The binder, an antibody Fv, covers a mostly β-strand surface of a histidine kinase from Actinomycetes, where charged side chains lie beside hydrophobic ones. All structures and binding outcomes here are computed, not measured.

Target: MPVRLDVEVTARPSAGVEAVAYFVVSESLTNIAKHARATCAEVSVRTVGGLLSIRVVDDGVGGAGEKHGSGLRGLRQRVAAVDGVLTLDSPVGRGTSIEVELPCE

Starting binder: VH: EVQLVQSGAEVKKPGESLKISCKGSGYKKKIDYIGWVRQMPGKGLEWMGIIGIRNSETRYSPSFQGQVTISADKSISTAYLQWSSLKASDTAMYYCARYDTLQSEEKKEIWGQGTMVTVSS VL: DIQMTQSPSTLSASVGDRVTITCRASQSIFSYLAWYQQRPGKAPKLLIYKASSLASGVPSRFSGSGSGTEFTLTISSLQPDDFATYYCQHGFTILDPRTFGQGTKVEIK

Co-folded model of the target and the binder:
């Protein structure tokens, strides 16, 4: 399954924000590999205007939530620890989108 | 209540410089974002780029990179679009828009009224 | 480089008609597509984000569907204020490079 990468980081975030970003991407890709049965996925990481924005999206089976043992609770906790926001959109049959914004200024 | 007010229409000659403005009120949170969109006469919408007002960090569309300068003055909540040397092909309506972040409670975009720029001999 | 192609370019319709506009992306954009309305002489207005979610204050007669490369905007019963030009756009968040389709003009029949 192909994974497209779209990475454009213009300013290096703090070590704490970097660690959370790496964790978000790593855990999200693991979830896709184990659960999604997707034909395509994309990881986007960009900085603009004092935010580090992350998206991991797939066209798989969807239906992800915290009750599925996916590590989403751990993701939310780590994102919250750096004052970030995490949004999950995973309707059944319509893939999964995880979006994260981390303050990085 | 958030509003974006753009500077007035401009009539210029090729080779002249120009700086147009987009002033906002009611910005909330420590992070605010303004995007710029061009619409040539009778044509569709073209995204030009975005700026974070607070720290002036920008991102440009590849088609506009190096063609214009997007900047901001956070002390007066204003974003700018600037040309060092106008061309006739810069004749267009220019809109600014406030973009939502994931922290936004209301899913809508606020747009300025537009600034018409006419560049002719 | 993702290209967005709309069809039709122009559509004639009457008040009360069901109107459908399509947008095709040159490669998968998943559900990251927005629809905008622009009335003559006015700034664009966001209608739909993430393919199918209504923006704040948008009437329920507007709906969006699709994912991947094919997307549809539907107006279930056209109203007088709906005669406008409609644009699809790849992107919605500050992350996305924003690419508009060429537009679809909905005219009175």
């Amino acid at each position: 399954m192909p994974v497209r990468l779209d990475v454009e980081v213009t300013a290096r975030p703090s070590a704490g924000v970097e660690a959370v970003a790496y964790f978000v991407v790593s855990e999200s890709l693991t979830n896709i590999a184990k659960h999604a049965r997707a034909t395509c996925a994309e990881v986007s990481v960009r900085t603009v205007g004092g935010l580090l924005s992350i998206r991991v999206v797939d066209d798989g089976v969807g239906g992800a939530g915290e009750k599925h043992g996916s590590g989403l609770r751990g993701l939310r906790q780590r994102v919250a620890a750096v004052d970030g926001v995490l949004t999950l959109d995973s309707p059944v049959g319509r893939g999964t989108s995880i979006e994260v914004e981390l303050p990085c200024e | 209540e958030v509003q974006l007010v753009q500077s007035g229409a401009e009539v210029k000659k090729p080779g002249e410089s120009l700086k147009i403005s987009c002033k906002g009120s009611g910005y909330k949170k420590k992070i605010d974002y303004i995007g710029w969109v061009r619409q040539m006469p009778g044509k569709g919408l073209e995204w030009m780029g975005i700026i974070g007002i607070r720290n002036s960090e920008t991102r440009y569309s590849p088609s506009f990179q190096g063609q214009v300068t997007i900047s901001a003055d956070k002390s007066i909540s204003t974003a700018y679009l600037q040309w060092s040397s106008l061309k006739a092909s810069d004749t267009a309506m220019y809109y600014c828009a406030r973009y939502d972040t994931l922290q936004s409670e209301e899913k809508k975009e606020i747009w300025g009224q537009g600034t018409m720029v006419t560049v002719s001999s | 480089d993702i290209q967005m192609t709309q069809s039709p370019s122009t559509l004639s319709a009457s008040v009360g008609d069901r109107v459908t506009i399509t947008c095709r992306a040159s490669q998968s954009i998943f559900s990251y597509l927005a629809w905008y309305q622009q009335r003559p002489g006015k700034a664009p207005k966001l209608l739909i984000y993430k393919a199918s979610s209504l923006a704040s204050g948008v009437p329920s007669r507007f709906s969006g569907s699709g994912s991947g490369t094919e997307f549809t905007l539907t107006i279930s019963s056209l109203q007088p204020d709906d005669f406008a030009t409609y644009y699809c756009q790849h992107g919605f968040t500050i992350l996305d490079p924003r690419t508009f389709g060429q537009g679809t003009k909905v005219e009175i029949k």

Numbering is sequential along each chain. H: and L: mark the binder's heavy and light chains, and unprefixed residues are the target's. Each step is compared with the parent, the best design so far.

The first step combines H:Arg54Gln, H:Leu102Asn and L:Ser28Leu. H:Arg54 forms a salt bridge with Glu105, H:Leu102 lies against Val85 and Glu99 through Glu101, and the L:Ser28 backbone hydrogen-bonds to Arg4. According to the prediction, the variant binds far worse than the parent. No reliable pose emerges, and the swaps' effects cannot be separated.

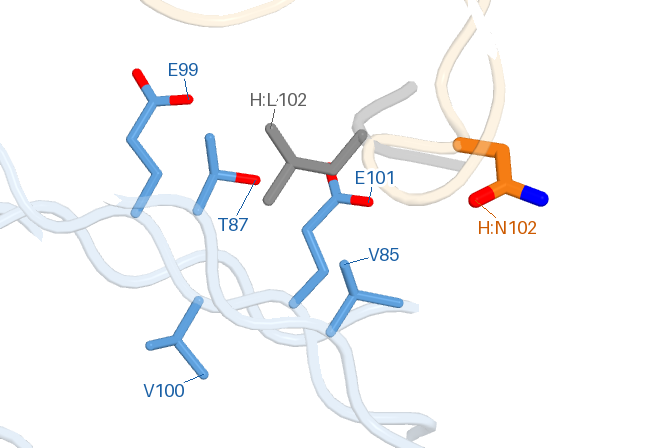
H:Leu102Asn near Val85 and Glu99 through Glu101, with the old side chain gray, the new one orange and target residues blue. These views use one predicted model apiece and draw its polar contacts as dashes; the description keeps to bonds found in a majority of the models.

H:Arg54Ser alone removes the CDR-H2 salt bridge to Glu105. In silico, it should leave affinity about the same, and the parent stays. Serine hydrogen-bonds to the Gly49 backbone and L:Thr93 to Arg55, so the bridge appears replaceable.

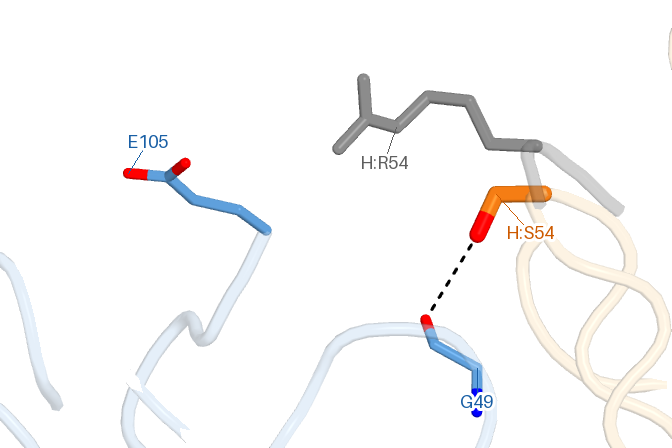
H:Arg54Ser with Gly49 and Glu105.

H:Glu57Trp replaces a CDR-H2 residue that rests on Val48 and hydrogen-bonds to Thr10 and the Gly49 backbone. The predicted hold is looser, and the swap is dropped. Tryptophan lies on Val48 and Gly49 but makes neither bond, and H:Tyr33 loses its packing on Val48. Bulk probably substitutes poorly for polar contacts here.

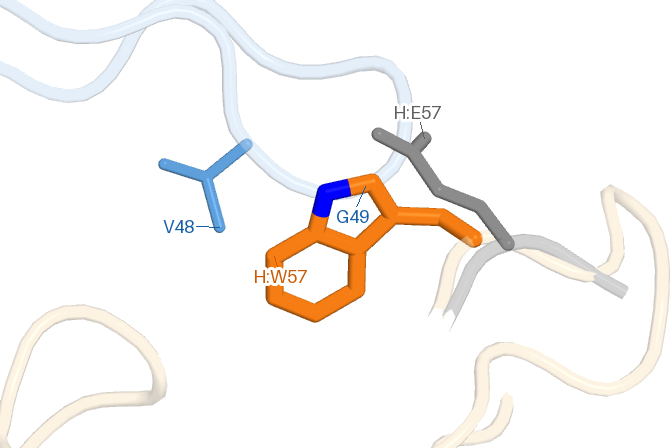
H:Glu57Trp with Val48 and Gly49, the old binder laid onto the new pose.

L:Ser28Tyr enlarges the CDR-L1 residue whose backbone bonds to Arg4. Carrying it, the binder is predicted to be severely impaired, and the parent stands. The complex cannot be modelled with confidence. A backbone bond needs no particular side chain, so the ring may instead crowd the site or distort the loop.

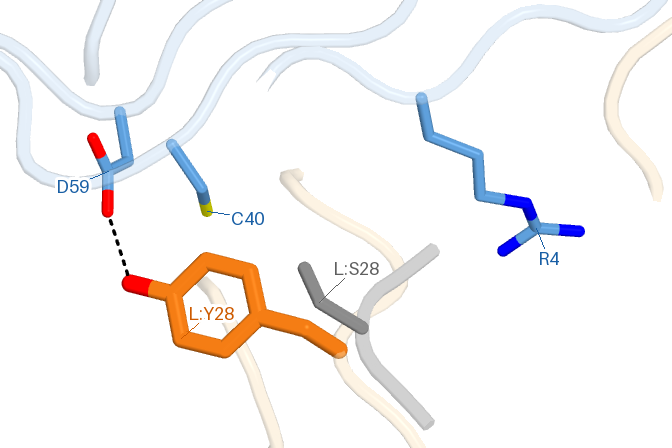
L:Ser28Tyr with Arg4, Cys40 and Asp59.

H:Thr101Arg alters a CDR-H3 residue that only grazes Leu51 and Glu101. Placed in the parent, it shifts predicted binding very unfavorably and is discarded. No dependable pose results. Despite the nearby acid, a long, charged side chain may not fit beside Leu51.

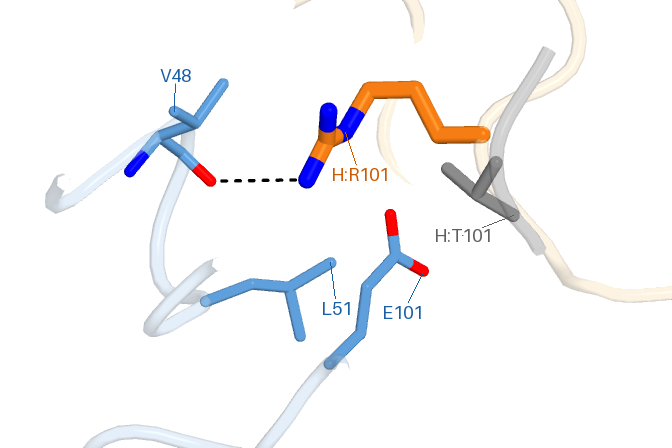
H:Thr101Arg with Val48, Leu51 and Glu101.

L:Tyr32Arg replaces a CDR-L1 residue that hydrogen-bonds to Arg55, Ser97 and Glu99 and packs against Arg55, Val57 and Glu99. The computed consequence is a large loss in binding, so tyrosine stays. The pose is uncertain, but losing the ring and placing a positive charge beside Arg55 are plausible causes.

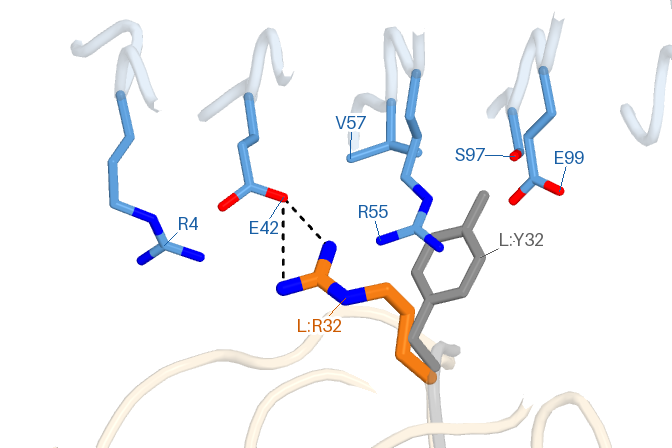
L:Tyr32Arg with Arg55, Val57, Ser97 and Glu99.

L:Pro97Arg changes a CDR-L3 residue in faint contact with Arg46. According to the prediction, this variant binds better, and it becomes the parent. Arginine forms a salt bridge with Glu8, which apparently outweighs the like charge of nearby Arg46.

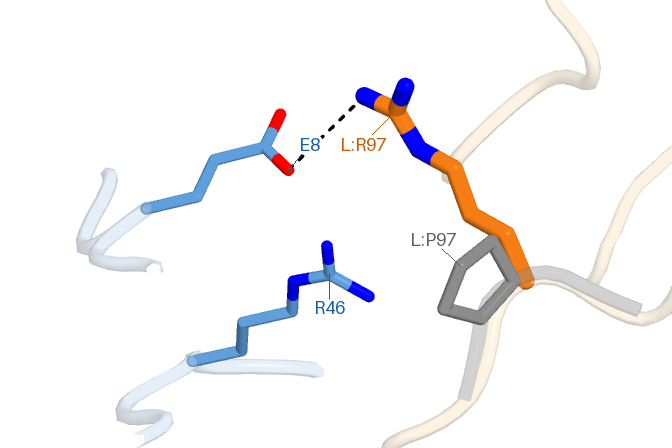
L:Pro97Arg with Glu8 and Arg46.

H:Ile50Ser shrinks a CDR-H2 side chain that sits against Val48. In silico, it should lower affinity, and it is not kept. Serine makes no steady contact, and H:Tyr33 loses its packing on Leu51 and its bonds to the Val48 and Gly49 backbone. Isoleucine probably both covers Val48 and braces this tyrosine.

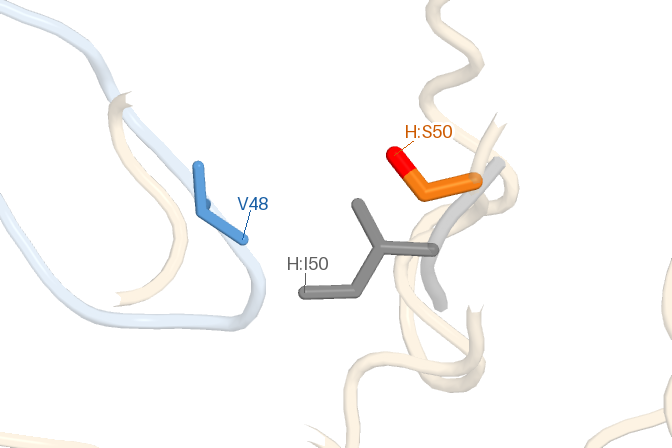
H:Ile50Ser with Val48.

L:Leu95Gly removes a CDR-L3 side chain spanning Ser44, Arg46, Ser53 and Arg55, at a position whose backbone bonds to Arg46. The modelled hold is neither tighter nor looser, and leucine remains. The backbone bond survives, and L:Asp96 gains a salt bridge with Arg46, which may offset the lost packing.

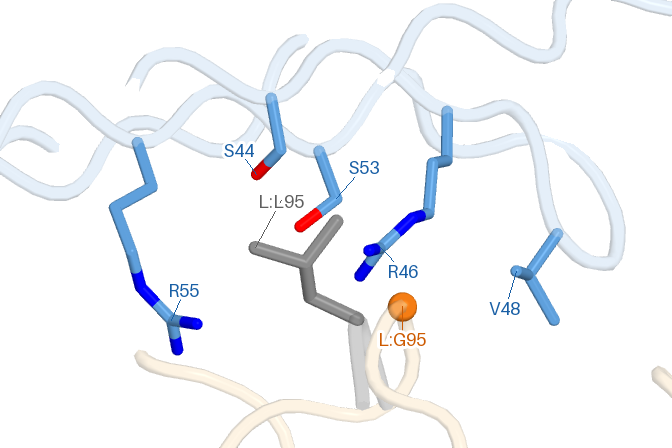
L:Leu95Gly with Ser44, Arg46, Ser53 and Arg55.

L:Tyr32His puts a smaller ring in place of the tyrosine that contacts Arg55, Val57, Ser97 and Glu99. With it, the binder is expected to be greatly impaired, and the parent is retained. No convincing pose is found. Since arginine also fares badly, the site seems to need tyrosine's ring and hydroxyl reach together.

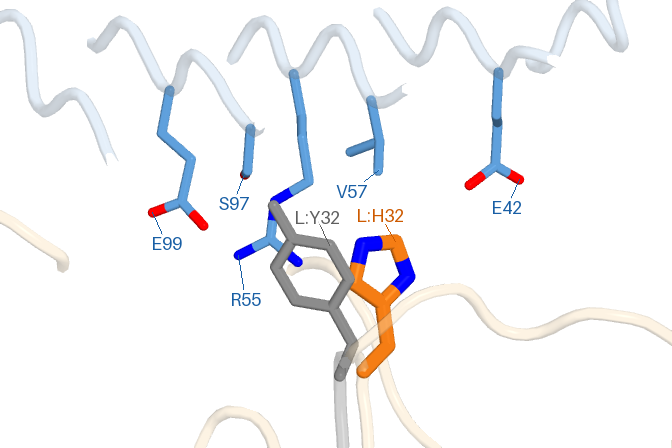
L:Tyr32His with Arg55, Val57, Ser97 and Glu99.

The next step joins H:Tyr33Trp, H:Asn55Leu and L:Asp96Gly. H:Tyr33 packs on Val48, Gly49 and Leu51 and bonds to the target backbone there, H:Asn55 touches Gly49, and L:Asp96 pairs with Arg55. Together the swaps shift predicted binding very unfavorably, and none is kept. Tryptophan and leucine still touch Gly49, but the tyrosine's hydrogen bonds, the aspartate's salt bridge and the bond from H:Glu57 to Thr10 disappear. These polar losses are a likely cause, though no swap is isolated.

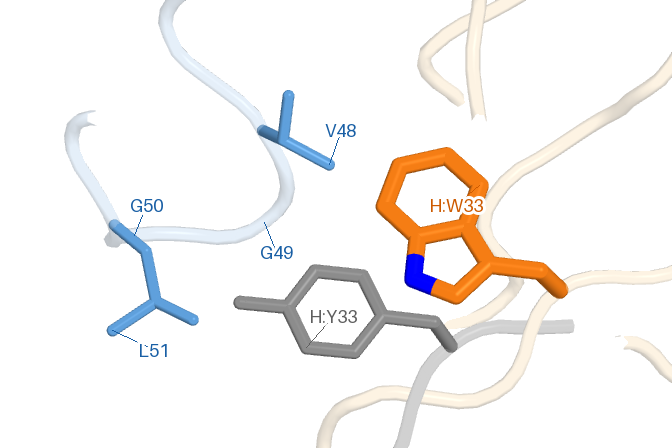
H:Tyr33Trp with Val48, Gly49 and Leu51.

L:Leu95Ile moves the branch point of the side chain lying across Ser44, Arg46, Ser53 and Arg55. The computed consequence is a gain in binding, and the variant becomes the parent. Isoleucine keeps these contacts and adds Ile54, while L:Gln27 meets Arg4 and L:Asp96 pairs with Arg46. Glycine also allows that pairing without a gain, so a closer fit to the strands is the likelier reason.

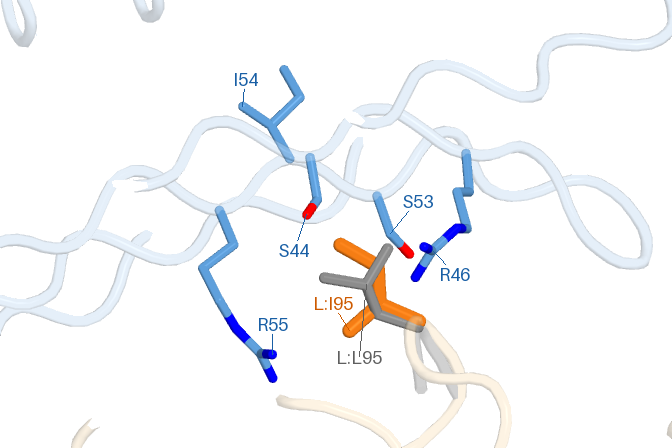
L:Leu95Ile with Ser44, Arg46, Ser53, Ile54 and Arg55.

L:Ser28Asn revisits the residue whose backbone bonds to Arg4. According to the prediction, the variant binds about as well as the parent, which stays. Asparagine only brushes Cys40 and Asp59, and both the Arg4 bond and the packing of L:Gln27 on Arg4 are lost. The tyrosine result therefore seems to reflect bulk more than a need for this bond.

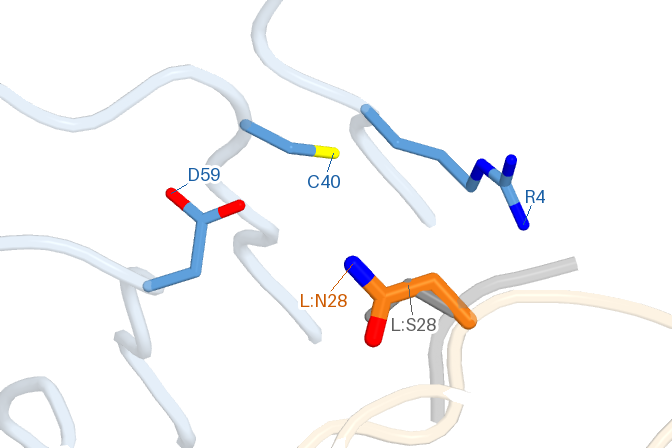
L:Ser28Asn with Arg4, Cys40 and Asp59.

L:Phe30Ala, L:Tyr32Asp and L:Ile95Tyr come together. L:Phe30 covers Cys40 through Glu42 and Val57 through Asp59, while L:Tyr32 and L:Ile95 both lie against Arg55. In silico, the set should lower affinity sharply, and it is dropped. No trustworthy pose remains. Losing L:Tyr32 could be enough, so little can be inferred about the other swaps.

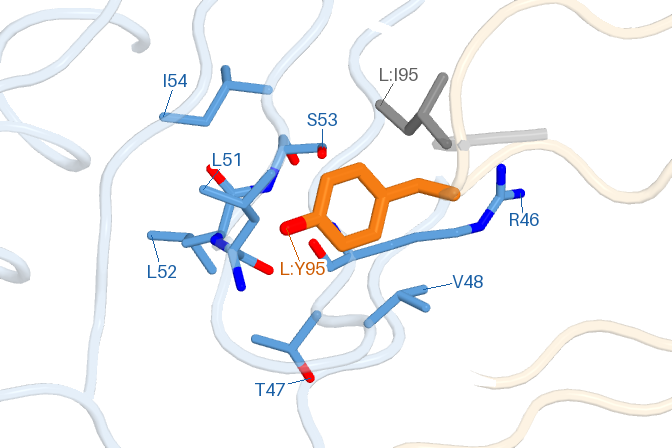
L:Ile95Tyr with Arg46, Ser53 and Ile54, the variant laid onto the earlier design's pose.

L:Asp96Glu lengthens the CDR-L3 acid that bridges Arg46 and Arg55. The predicted hold is looser, so aspartate stays. Glutamate pairs only with Arg55, L:Phe92 leaves Glu99, and L:Ile94 leaves Leu51. The charge is unchanged, which suggests that the extra length unsettles the loop.

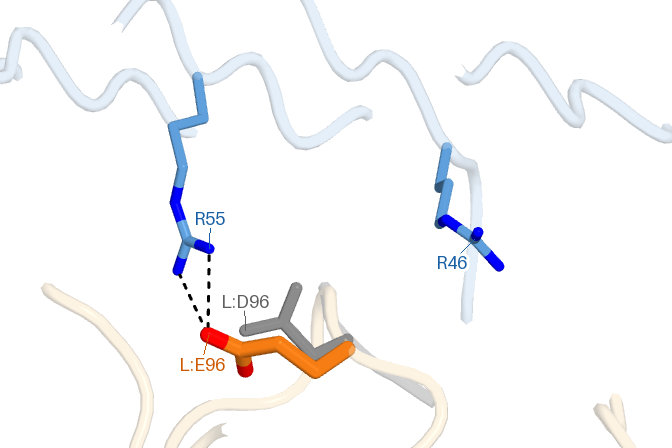
L:Asp96Glu with Arg46 and Arg55.

Another step combines H:Ile31Tyr, H:Arg59Phe and H:Lys107Arg. H:Ile31 in CDR-H1 touches Leu51, H:Arg59 in CDR-H2 pairs with Glu8 but lies against the like-charged Arg46, and H:Lys107 in CDR-H3 has no steady contact. Carrying these swaps, the binder is improved in predicted binding and becomes the parent. Tyrosine covers Gly50 as well as Leu51, phenylalanine rests on Arg46, and H:Arg107 still makes no steady contact. Wider packing and less repulsion may both help, with L:Arg97 still serving Glu8, but no swap can be credited alone.

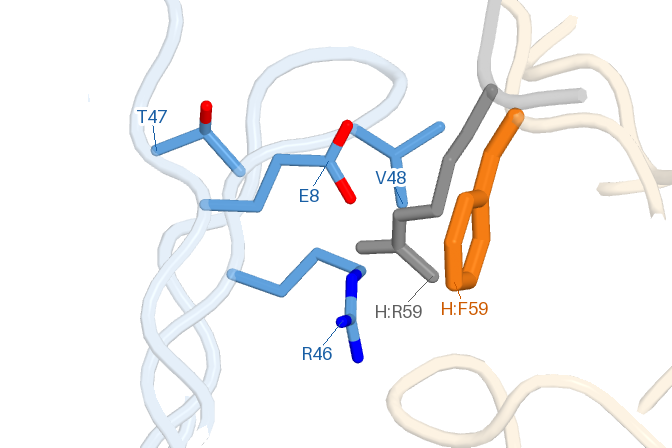
H:Arg59Phe with Glu8 and Arg46.

H:Leu102Glu, L:Tyr32Gly and L:Ile94Leu are made together. H:Leu102 lies on Val85 and Glu99 through Glu101, L:Tyr32 on Arg55, Val57 and Glu99, and L:Ile94 on Val48 and Leu51. Placed in the parent, they shift predicted binding very unfavorably and are discarded. The pose is unresolved. An acid beside target glutamates may be repelled, but removing the tyrosine could alone explain the result.

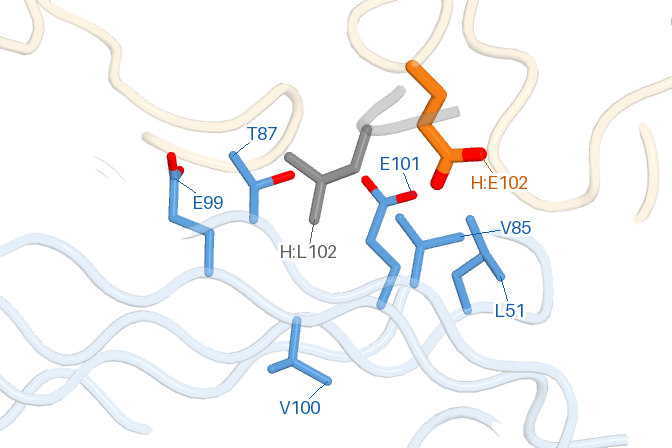
H:Leu102Glu with Val85, Glu99 and Glu101, the variant laid onto the earlier design's pose.

The best design overall carries H:Ile31Tyr, H:Arg59Phe, H:Lys107Arg, L:Leu95Ile and L:Pro97Arg. It is predicted to bind far better than the starting binder, with a confidently modelled interface.

Final binder: VH: EVQLVQSGAEVKKPGESLKISCKGSGYKKKYDYIGWVRQMPGKGLEWMGIIGIRNSETFYSPSFQGQVTISADKSISTAYLQWSSLKASDTAMYYCARYDTLQSEERKEIWGQGTMVTVSS VL: DIQMTQSPSTLSASVGDRVTITCRASQSIFSYLAWYQQRPGKAPKLLIYKASSLASGVPSRFSGSGSGTEFTLTISSLQPDDFATYYCQHGFTIIDRRTFGQGTKVEIK

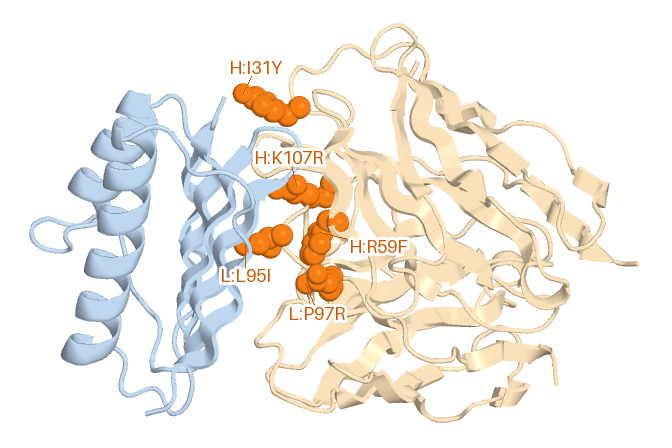
The whole final complex, with the target pale blue, the binder pale orange and side chains that differ from the start as orange spheres.

The predictions favor a binder that combines close packing with well-placed polar groups. On the strands, they favor tyrosine at L:32 against Arg55, Val57 and Ser97, isoleucine at L:95 reaching Ile54, the short acid L:Asp96 at Arg55, and L:Arg97 opposite Glu8. From Val48 to Leu51, they favor hydrophobic support from H:Ile50 and hydrogen bonds from H:Glu57 and probably H:Tyr33. Aromatics at H:31 and H:59 are supported only as part of a combination. L:Phe30 and H:Leu102 pack broadly, though neither is tested alone. H:54 tolerates serine, and L:28 accepts small polar residues. The changes to avoid are replacing L:Tyr32, shrinking H:Ile50, lengthening L:Asp96, and putting bulky side chains at L:28, H:57 or H:101.